# Minibinder variants against a Brevibacterium AbiEi antitoxin

The target is the AbiEi antitoxin, a transcriptional regulator of a type IV toxin-antitoxin system from Brevibacterium.

Target sequence: MTGFHRLDAPLPLSGLLALEYDGLLQRVTHDVWIPRGTVADPLLRTTALGEPPRPRLALSHRTAHWVWWGSVTGRAPALNEYTTLARRRMRAARSSWTVYERDVPPSERVDVSGTWVTSPERTLFDLLRGTTTMADPLPAARSAFARVPDADRHAFLAWLDRIERRPFIARTRALAFAAVRRPAAGPQTLTR

Starting binder: MKGDFILKFIGNPEKFKAFLLKLLATLYRRLKRLKKKYSKKSKKVIDAEKSYKSFKKYIEENF

Co-folded model of the target and the binder:
Amino acid sequence: MTGFHRLDAPLPLSGLLALEYDGLLQRVTHDVWIPRGTVADPLLRTTALGEPPRPRLALSHRTAHWVWWGSVTGRAPALNEYTTLARRRMRAARSSWTVYERDVPPSERVDVSGTWVTSPERTLFDLLRGTTTMADPLPAARSAFARVPDADRHAFLAWLDRIERRPFIARTRALAFAAVRRPAAGPQTLTR
Amino acid sequence: MKGDFILKFIGNPEKFKAFLLKLLATLYRRLKRLKKKYSKKSKKVIDAEKSYKSFKKYIEENF
Repeated sequence: MTGFHRLDAPLPLSGLLALEYDGLLQRVTHDVWIPRGTVADPLLRTTALGEPPRPRLALSHRTAHWVWWGSVTGRAPALNEYTTLARRRMRAARSSWTVYERDVPPSERVDVSGTWVTSPERTLFDLLRGTTTMADPLPAARSAFARVPDADRHAFLAWLDRIERRPFIARTRALAFAAVRRPAAGPQTLTR
Repeated sequence: MKGDFILKFIGNPEKFKAFLLKLLATLYRRLKRLKKKYSKKSKKVIDAEKSYKSFKKYIEENF
């Protein structure tokens, strides 16, 4: 029922940092704090990022990964990453956000309280696709799955098996299969 | 005036106000400790006093 809301609080940065240091607040983005002990979920994380800078964008790649699965510190990546819903040329401010010019069909995005986010499966696919050009992609691929629950991993593999006609799909499938089967070093310390 | 944070509190408005008052008390205790260690003119004391007074005013105006 109750939601998290951004307040324009009259605190300078030093005040927010002091309250965080004393264990009363936790930072989730460069400019958003929440009460410590709050259980973050995709709705809270998406709300903390605010509205996209332009219409017809979805949160994607590392930003969407953080929305779905968080991070060790709970804090968002510094750079907000978006993908166009329908591929088109788009200029982005380079200092705070970036845009991937791709298609994100309705089946590959989720409306999270008025903001589009690439689906969990598309998010993992995008990240794995980015690793395929590396000399040794497996460590980066495994890192993408480190906080991803088994149910989400299995849903991703089933989805990946059904999709067709993507560049480098065979290599991406092989990499995903290898990365999912070889668990990261101990799941007990890095999950939510 | 600009400070961005998301406040979510499981509970009623009285528990939310109580949390904000807890934050204010923490800022007050910090201000008192700094005043014992540093002069009134130090940046640490000036910033701590501004944080406390601004947040107190915010609570009084909204709750």

All structures and changes in binding described here come from computation, not from measurement.

1. M1→F + S51→A + F55→V comes out behind the starting binder in the prediction. In the start, binder S51 and F55, both in the second helix, rest on target P12 and L11, while binder M1 has no stable partner. The variant cannot be placed reliably on the target, so its contacts are unknown. Valine may be too short to replace F55, but this step cannot separate the edits.

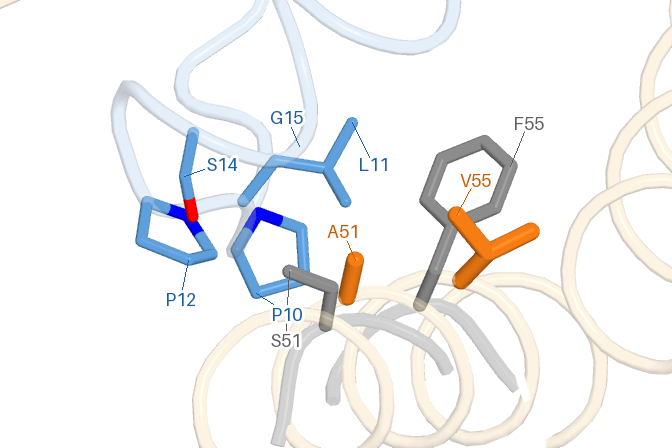
S51→A and F55→V overlaid on the earlier pose, with old side chains in gray, new ones in orange and target residues, including P10, L11 and P12, in blue. In every panel, a dashed line is a polar contact in that particular model; the text goes by what most predictions agree on, which may be fewer bonds.

2. F5→L + L23→Y is predicted to be severely damaging. Binder F5 normally reaches from a loop to target L16 and W33, and L23, in the first helix, sits against target L19, L24 and L25. No trustworthy bound arrangement emerges. Plausibly the smaller leucine covers W33 less well, while tyrosine pushes bulk and a hydroxyl into a patch of leucines.

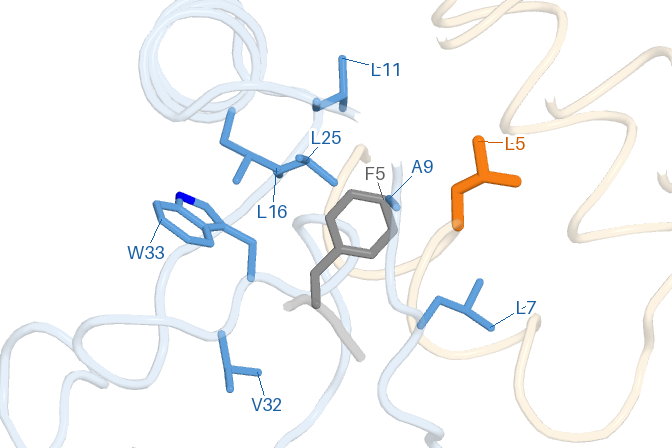
F5→L overlaid on the earlier pose, with target L16, V32 and W33.

3. L27→K + R30→P is damaging in the prediction. Both sites lie in the binder's first helix, where L27 meets target L19 and R30 meets target A18. The variant's position is uncertain, but chemistry suggests two problems: lysine brings charge to a nonpolar contact, and proline lacks the backbone NH needed for a helical hydrogen bond.

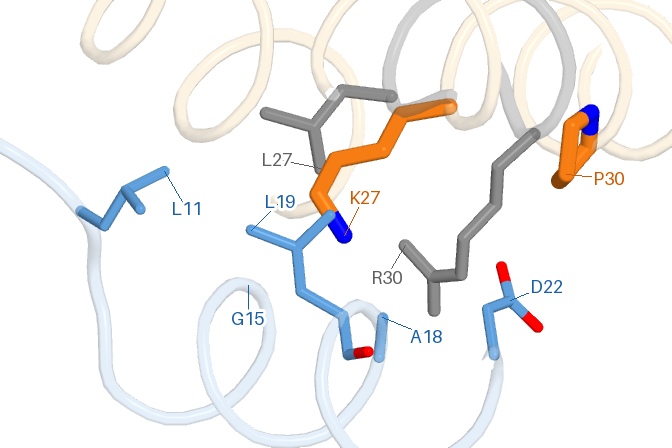
L27→K and R30→P overlaid on the earlier pose, with target A18, L19 and D22.

4. F5→Y + F9→L is predicted to be tolerated, finishing about level with the start, which remains the current lead. Binder position 5 trades target L16 and W33 for packing against L13 and a backbone hydrogen bond with D31. In the binder's strand, F9 only grazes target F4, whereas L9 rests on target L7. The contacts rearrange without a clear net gain.

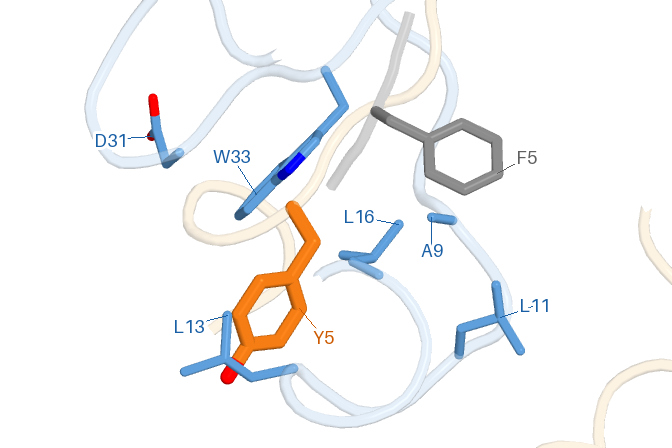
F5→Y with target L13, L16, D31 and W33, the old binder overlaid on the new pose.

5. L23→F + D47→L falls far behind in the prediction. Binder D47, in the second helix, has only a glancing contact with target S14, while L23 occupies the target's L19, L24 and L25 patch. There is no dependable model of the new complex. Together with step 2, this suggests that position 23 has little room for a ring, although neither aromatic is tried alone.

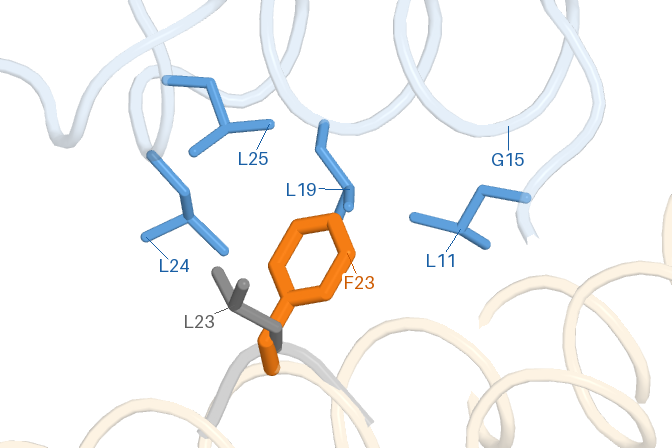
L23→F overlaid on the earlier pose, with target L19, L24 and L25.

6. L7→E + F55→I is predicted to do heavy damage. Binder L7, in the strand, lies against the target's own L7, and binder F55 lies against target L11. The variant finds no convincing placement. Burying a carboxylate against leucine is generally costly, and β-branched isoleucine may also suit the second helix poorly.

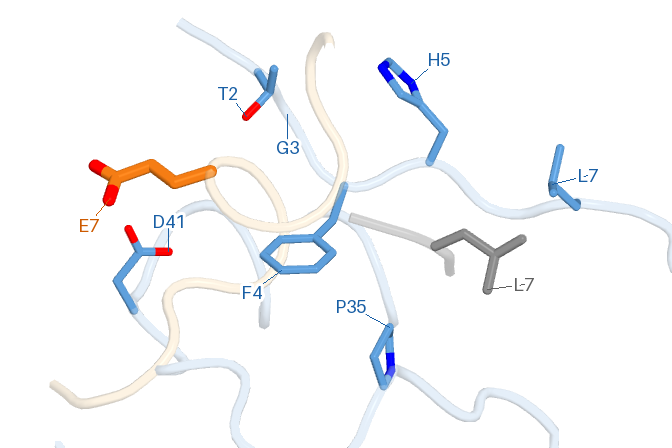
Binder L7→E overlaid on the earlier pose, with target F4, H5, L7 and P35.

7. D4→P + L7→I + P13→R comes out far ahead in the prediction and becomes the current lead. Where binder L7 touches only target L7, I7 forms a backbone hydrogen bond with that residue and packs against target L7, A9, L16 and L25. Further backbone bonds join binder F5, F9 and G11 to target A9, H5 and G3, respectively. Isoleucine favors an extended backbone, so it may help the two chains pair as strands. The other edits do little directly: binder P4 skims target D31, as D4 does in the start, and R13 brushes target H5. They could still influence the binder's shape, so the credit belongs to the set.

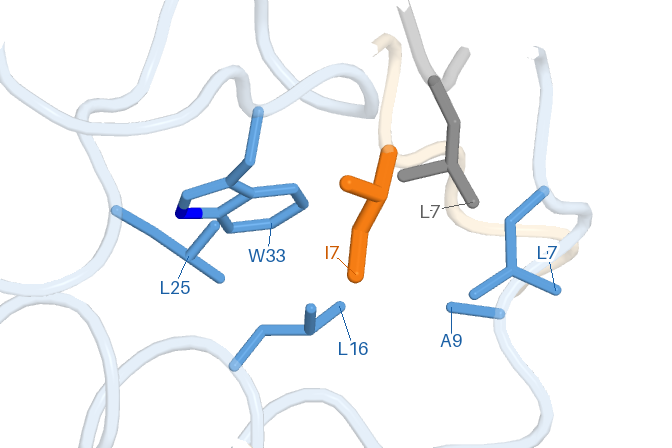
Binder L7→I with target L7, A9, L16 and L25, the old binder overlaid on the new pose.

8. F9→S + F16→Q is predicted to be damaging relative to the new lead. Binder F9 bonds to the backbone of target H5 and packs against H5 and P35, while F16, in the first helix, also leans on H5. After the edits, S9 merely grazes target M1 and G3, and Q16 has no lasting contact. The binder shifts, and its F5 gives up target L13 and L16 while moving its backbone bond from target A9 to L7. The two rings probably help hold the strand in register.

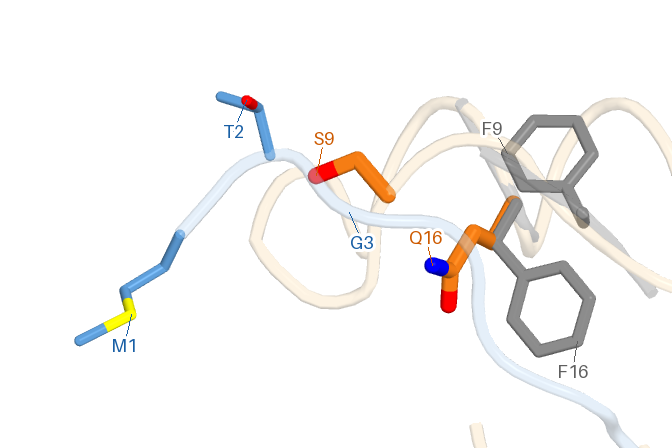
F9→S and F16→Q with target M1, T2 and G3, the old binder overlaid on the new pose.

9. M1→N + F9→Y + F55→E trails the current lead by a wide predicted margin. Binder M1 has no steady contact to lose, but F9 sits against target H5 and P35, and F55 now covers target L7, P10 and L11. The variant's binding geometry is unresolved. A charge on that nonpolar surface is a likely liability, and the effect of the added hydroxyl at position 9 cannot be separated from it.

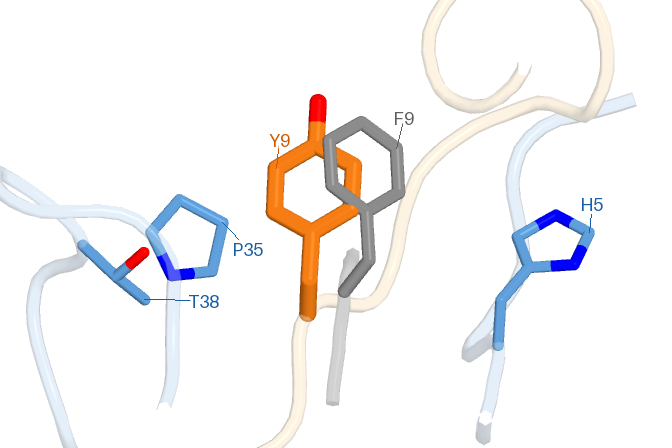
F9→Y overlaid on the earlier pose, with target H5, P35 and T38.

10. F5→W + I10→Q + D47→T is predicted to be strongly damaging. In the lead, binder F5 fits among target L13, L16, D31 and W33, strand residue I10 rests on target F4, and D47 has no regular partner. Without a reliable complex, the explanation is tentative: tryptophan may overfill its site, and glutamine is a poor substitute for isoleucine against a phenyl ring.

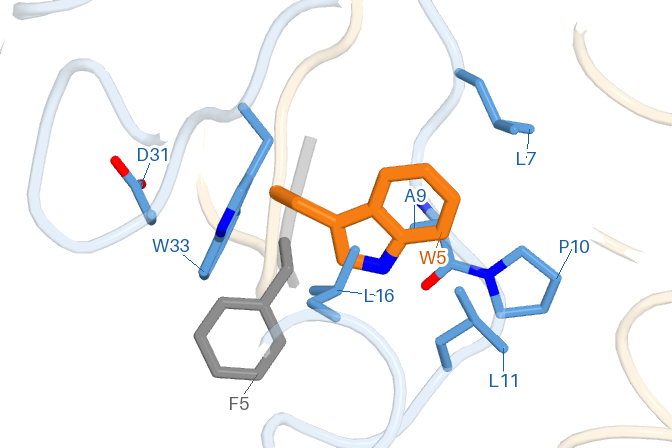
F5→W overlaid on the earlier pose, with target A9, L16, D31 and W33.

11. F5→L + I7→L + F16→L comes out behind in the prediction. Binder L5 keeps only target L16 and W33, binder L7 retreats to target L7 without its backbone bond, and binder L16 no longer holds target H5. Backbone bonds from binder I6 to target D31 and from binder K8 to target W33 also disappear. All three sites stay hydrophobic, which suggests that side-chain shape and reach matter too.

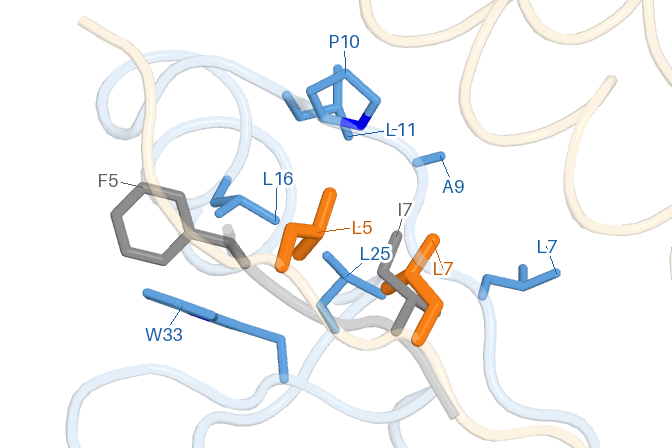
F5→L and I7→L with target L7, A9, L16, L25 and W33.

12. I7→F + S51→L carries a large predicted penalty. Binder F7 touches target L7 and I34 but loses the backbone bond and the packing against A9, L16 and L25. Nearby, binder F5 and K8 lose their backbone bonds to target A9 and W33. Binder L51 makes fuller contact with target P12 and G15 than serine does, so the disturbed strand seems the likelier cause.

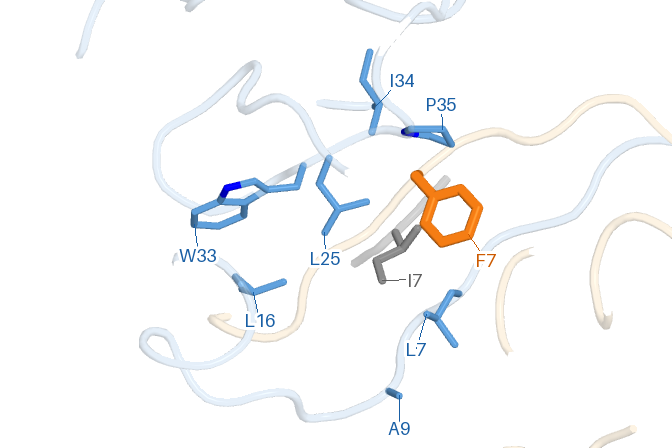
I7→F with target L7, A9, L16, L25 and I34.

13. I7→Y + I10→L lands far behind the current lead in the prediction. It replaces two isoleucines in the binder's strand, one nestled among target L7, A9, L16 and L25 and the other against target F4. No credible placement remains from which to read new contacts. Tyrosine may be too large, and both edits remove β-branching that could be steadying the strand.

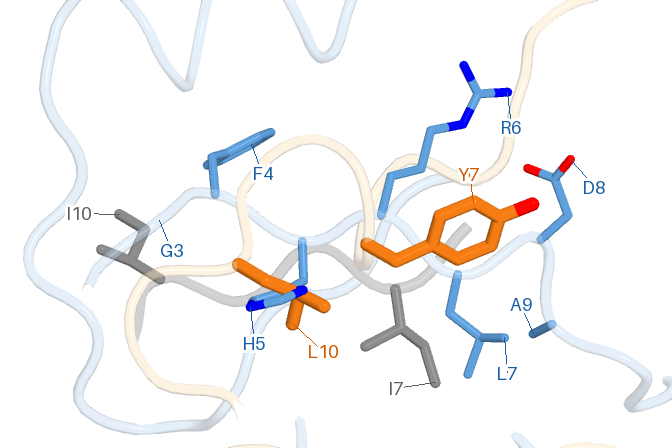
I7→Y and I10→L overlaid on the earlier pose, with target F4, H5, L7 and A9.

14. F5→Y + K8→L is predicted to be advantageous, and both edits are carried forward. Binder Y5 keeps the same contacts as phenylalanine. In the strand, binder L8 gives up lysine's hydrogen bond to target T47 but adds packing against target R6, T47 and A48, while retaining V32 and the backbone bond to W33. Leucine seems well suited to the nonpolar parts of these side chains. That points toward position 8, although the edit is not tested alone.

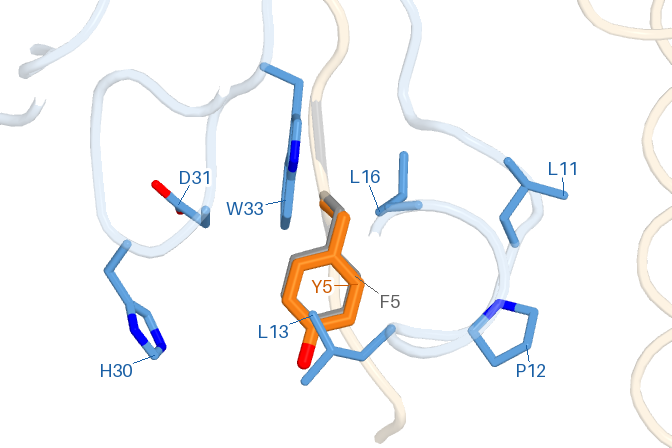
F5→Y with target L13, L16, D31 and W33.

15. L8→N + I10→H is highly damaging in the prediction. In the current lead, binder L8 contacts target R6, V32, T47 and A48, and I10 reaches target F4 and L44. The variant cannot be positioned with any certainty. Both replacements are more polar, and asparagine is a weak strand former, so packing and strand pairing may suffer together.

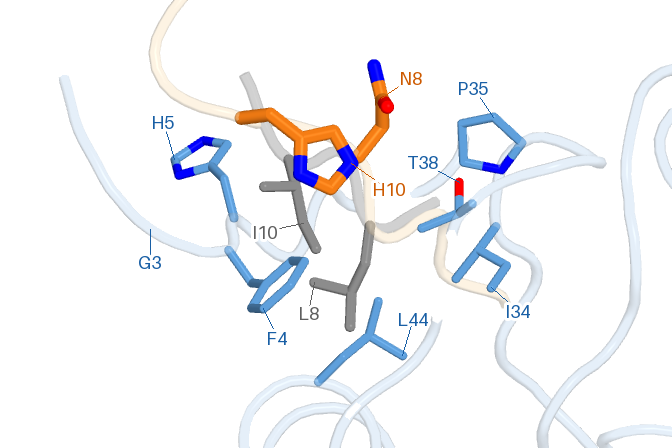
L8→N and I10→H with target F4, H5, I34 and L44.

16. P4→D + F55→L comes out ahead in the prediction and takes over as the current lead. Binder position 4 returns to aspartate and still only skims target D31. Binder L55 just brushes target L7 and L11, where phenylalanine packs more fully. Elsewhere, binder N12 gains target M1, K50 gains target P12, and D47 hydrogen bonds to target S14. Against that, binder Y5 loses its bond to target A9, I7 its packing on A9, and S54 its packing on target P10. A smaller residue may let the second helix resettle, but these mixed changes do not clearly explain the gain.

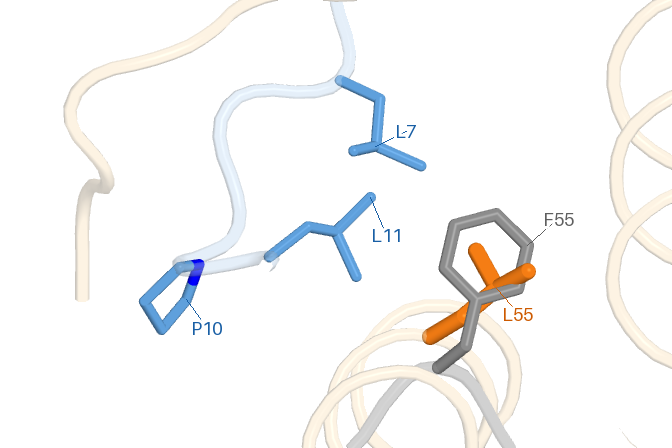
F55→L with target L7, P10 and L11.

17. K2→H + F19→W is predicted to be damaging, and neither edit is kept. Binder K2, in the opening loop, forms a salt bridge with target D8, whereas the mostly neutral histidine has no stable contact. In the first helix, W19 meets target L25 and P35 just as phenylalanine does, but neighboring L20 loses target L7. The missing charge pair, the larger ring or both could be responsible.

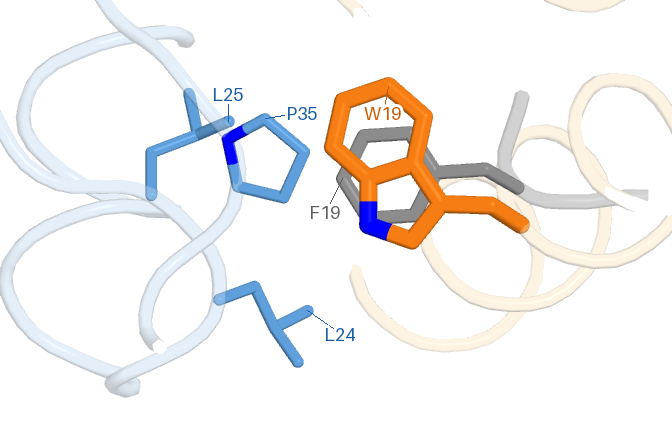
F19→W with target L24, L25 and P35.

The best design in the series is the lead from step 16. It differs from the start by L7→I + P13→R + F5→Y + K8→L + F55→L and comes out far ahead of it in the prediction, with a confidently modelled interface.

Final binder: MKGDYIILFIGNREKFKAFLLKLLATLYRRLKRLKKKYSKKSKKVIDAEKSYKSLKKYIEENF

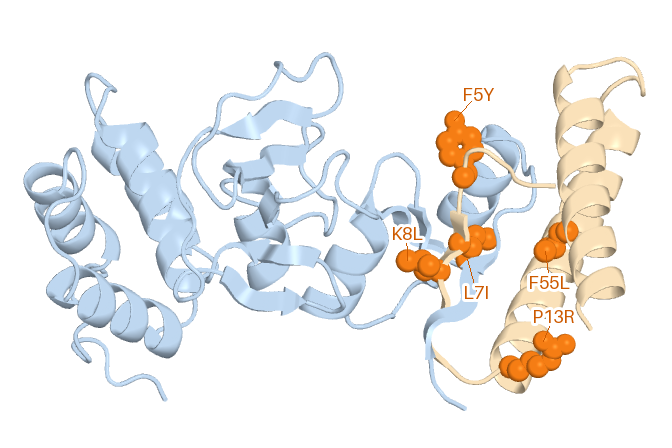
The whole final complex, with the target in pale blue, the binder in pale orange and side chains that differ from the start as orange spheres.

Against this target, the predictions favor a hydrophobic binder strand whose backbone pairs with target G3, H5 and L7 on one side and D31 and W33 on the other. They favor phenylalanine or tyrosine at binder position 5, beside target L16 and W33, and isoleucine at 7, among target L7, L16 and L25. The best design also has isoleucine at 6 and 10, leucine at 8, and phenylalanines at 9 and 16 around target H5.

In the binder's helices, the predictions favor keeping F19 against target L25 and P35, and leucines at 23 and 27 against target L19. Position 55 accepts leucine as well as phenylalanine. In the opening loop, lysine at 2 offers a charge partner for target D8.

The predictions argue against polar or charged replacements at binder positions 7 to 10, 16, 27 and 55, rings at 7 or 23, tryptophan at 5 or 19, leucine at 5, β-branched residues at 55, and proline at 30. Every step combines edits, so each of these single-position preferences is an inference.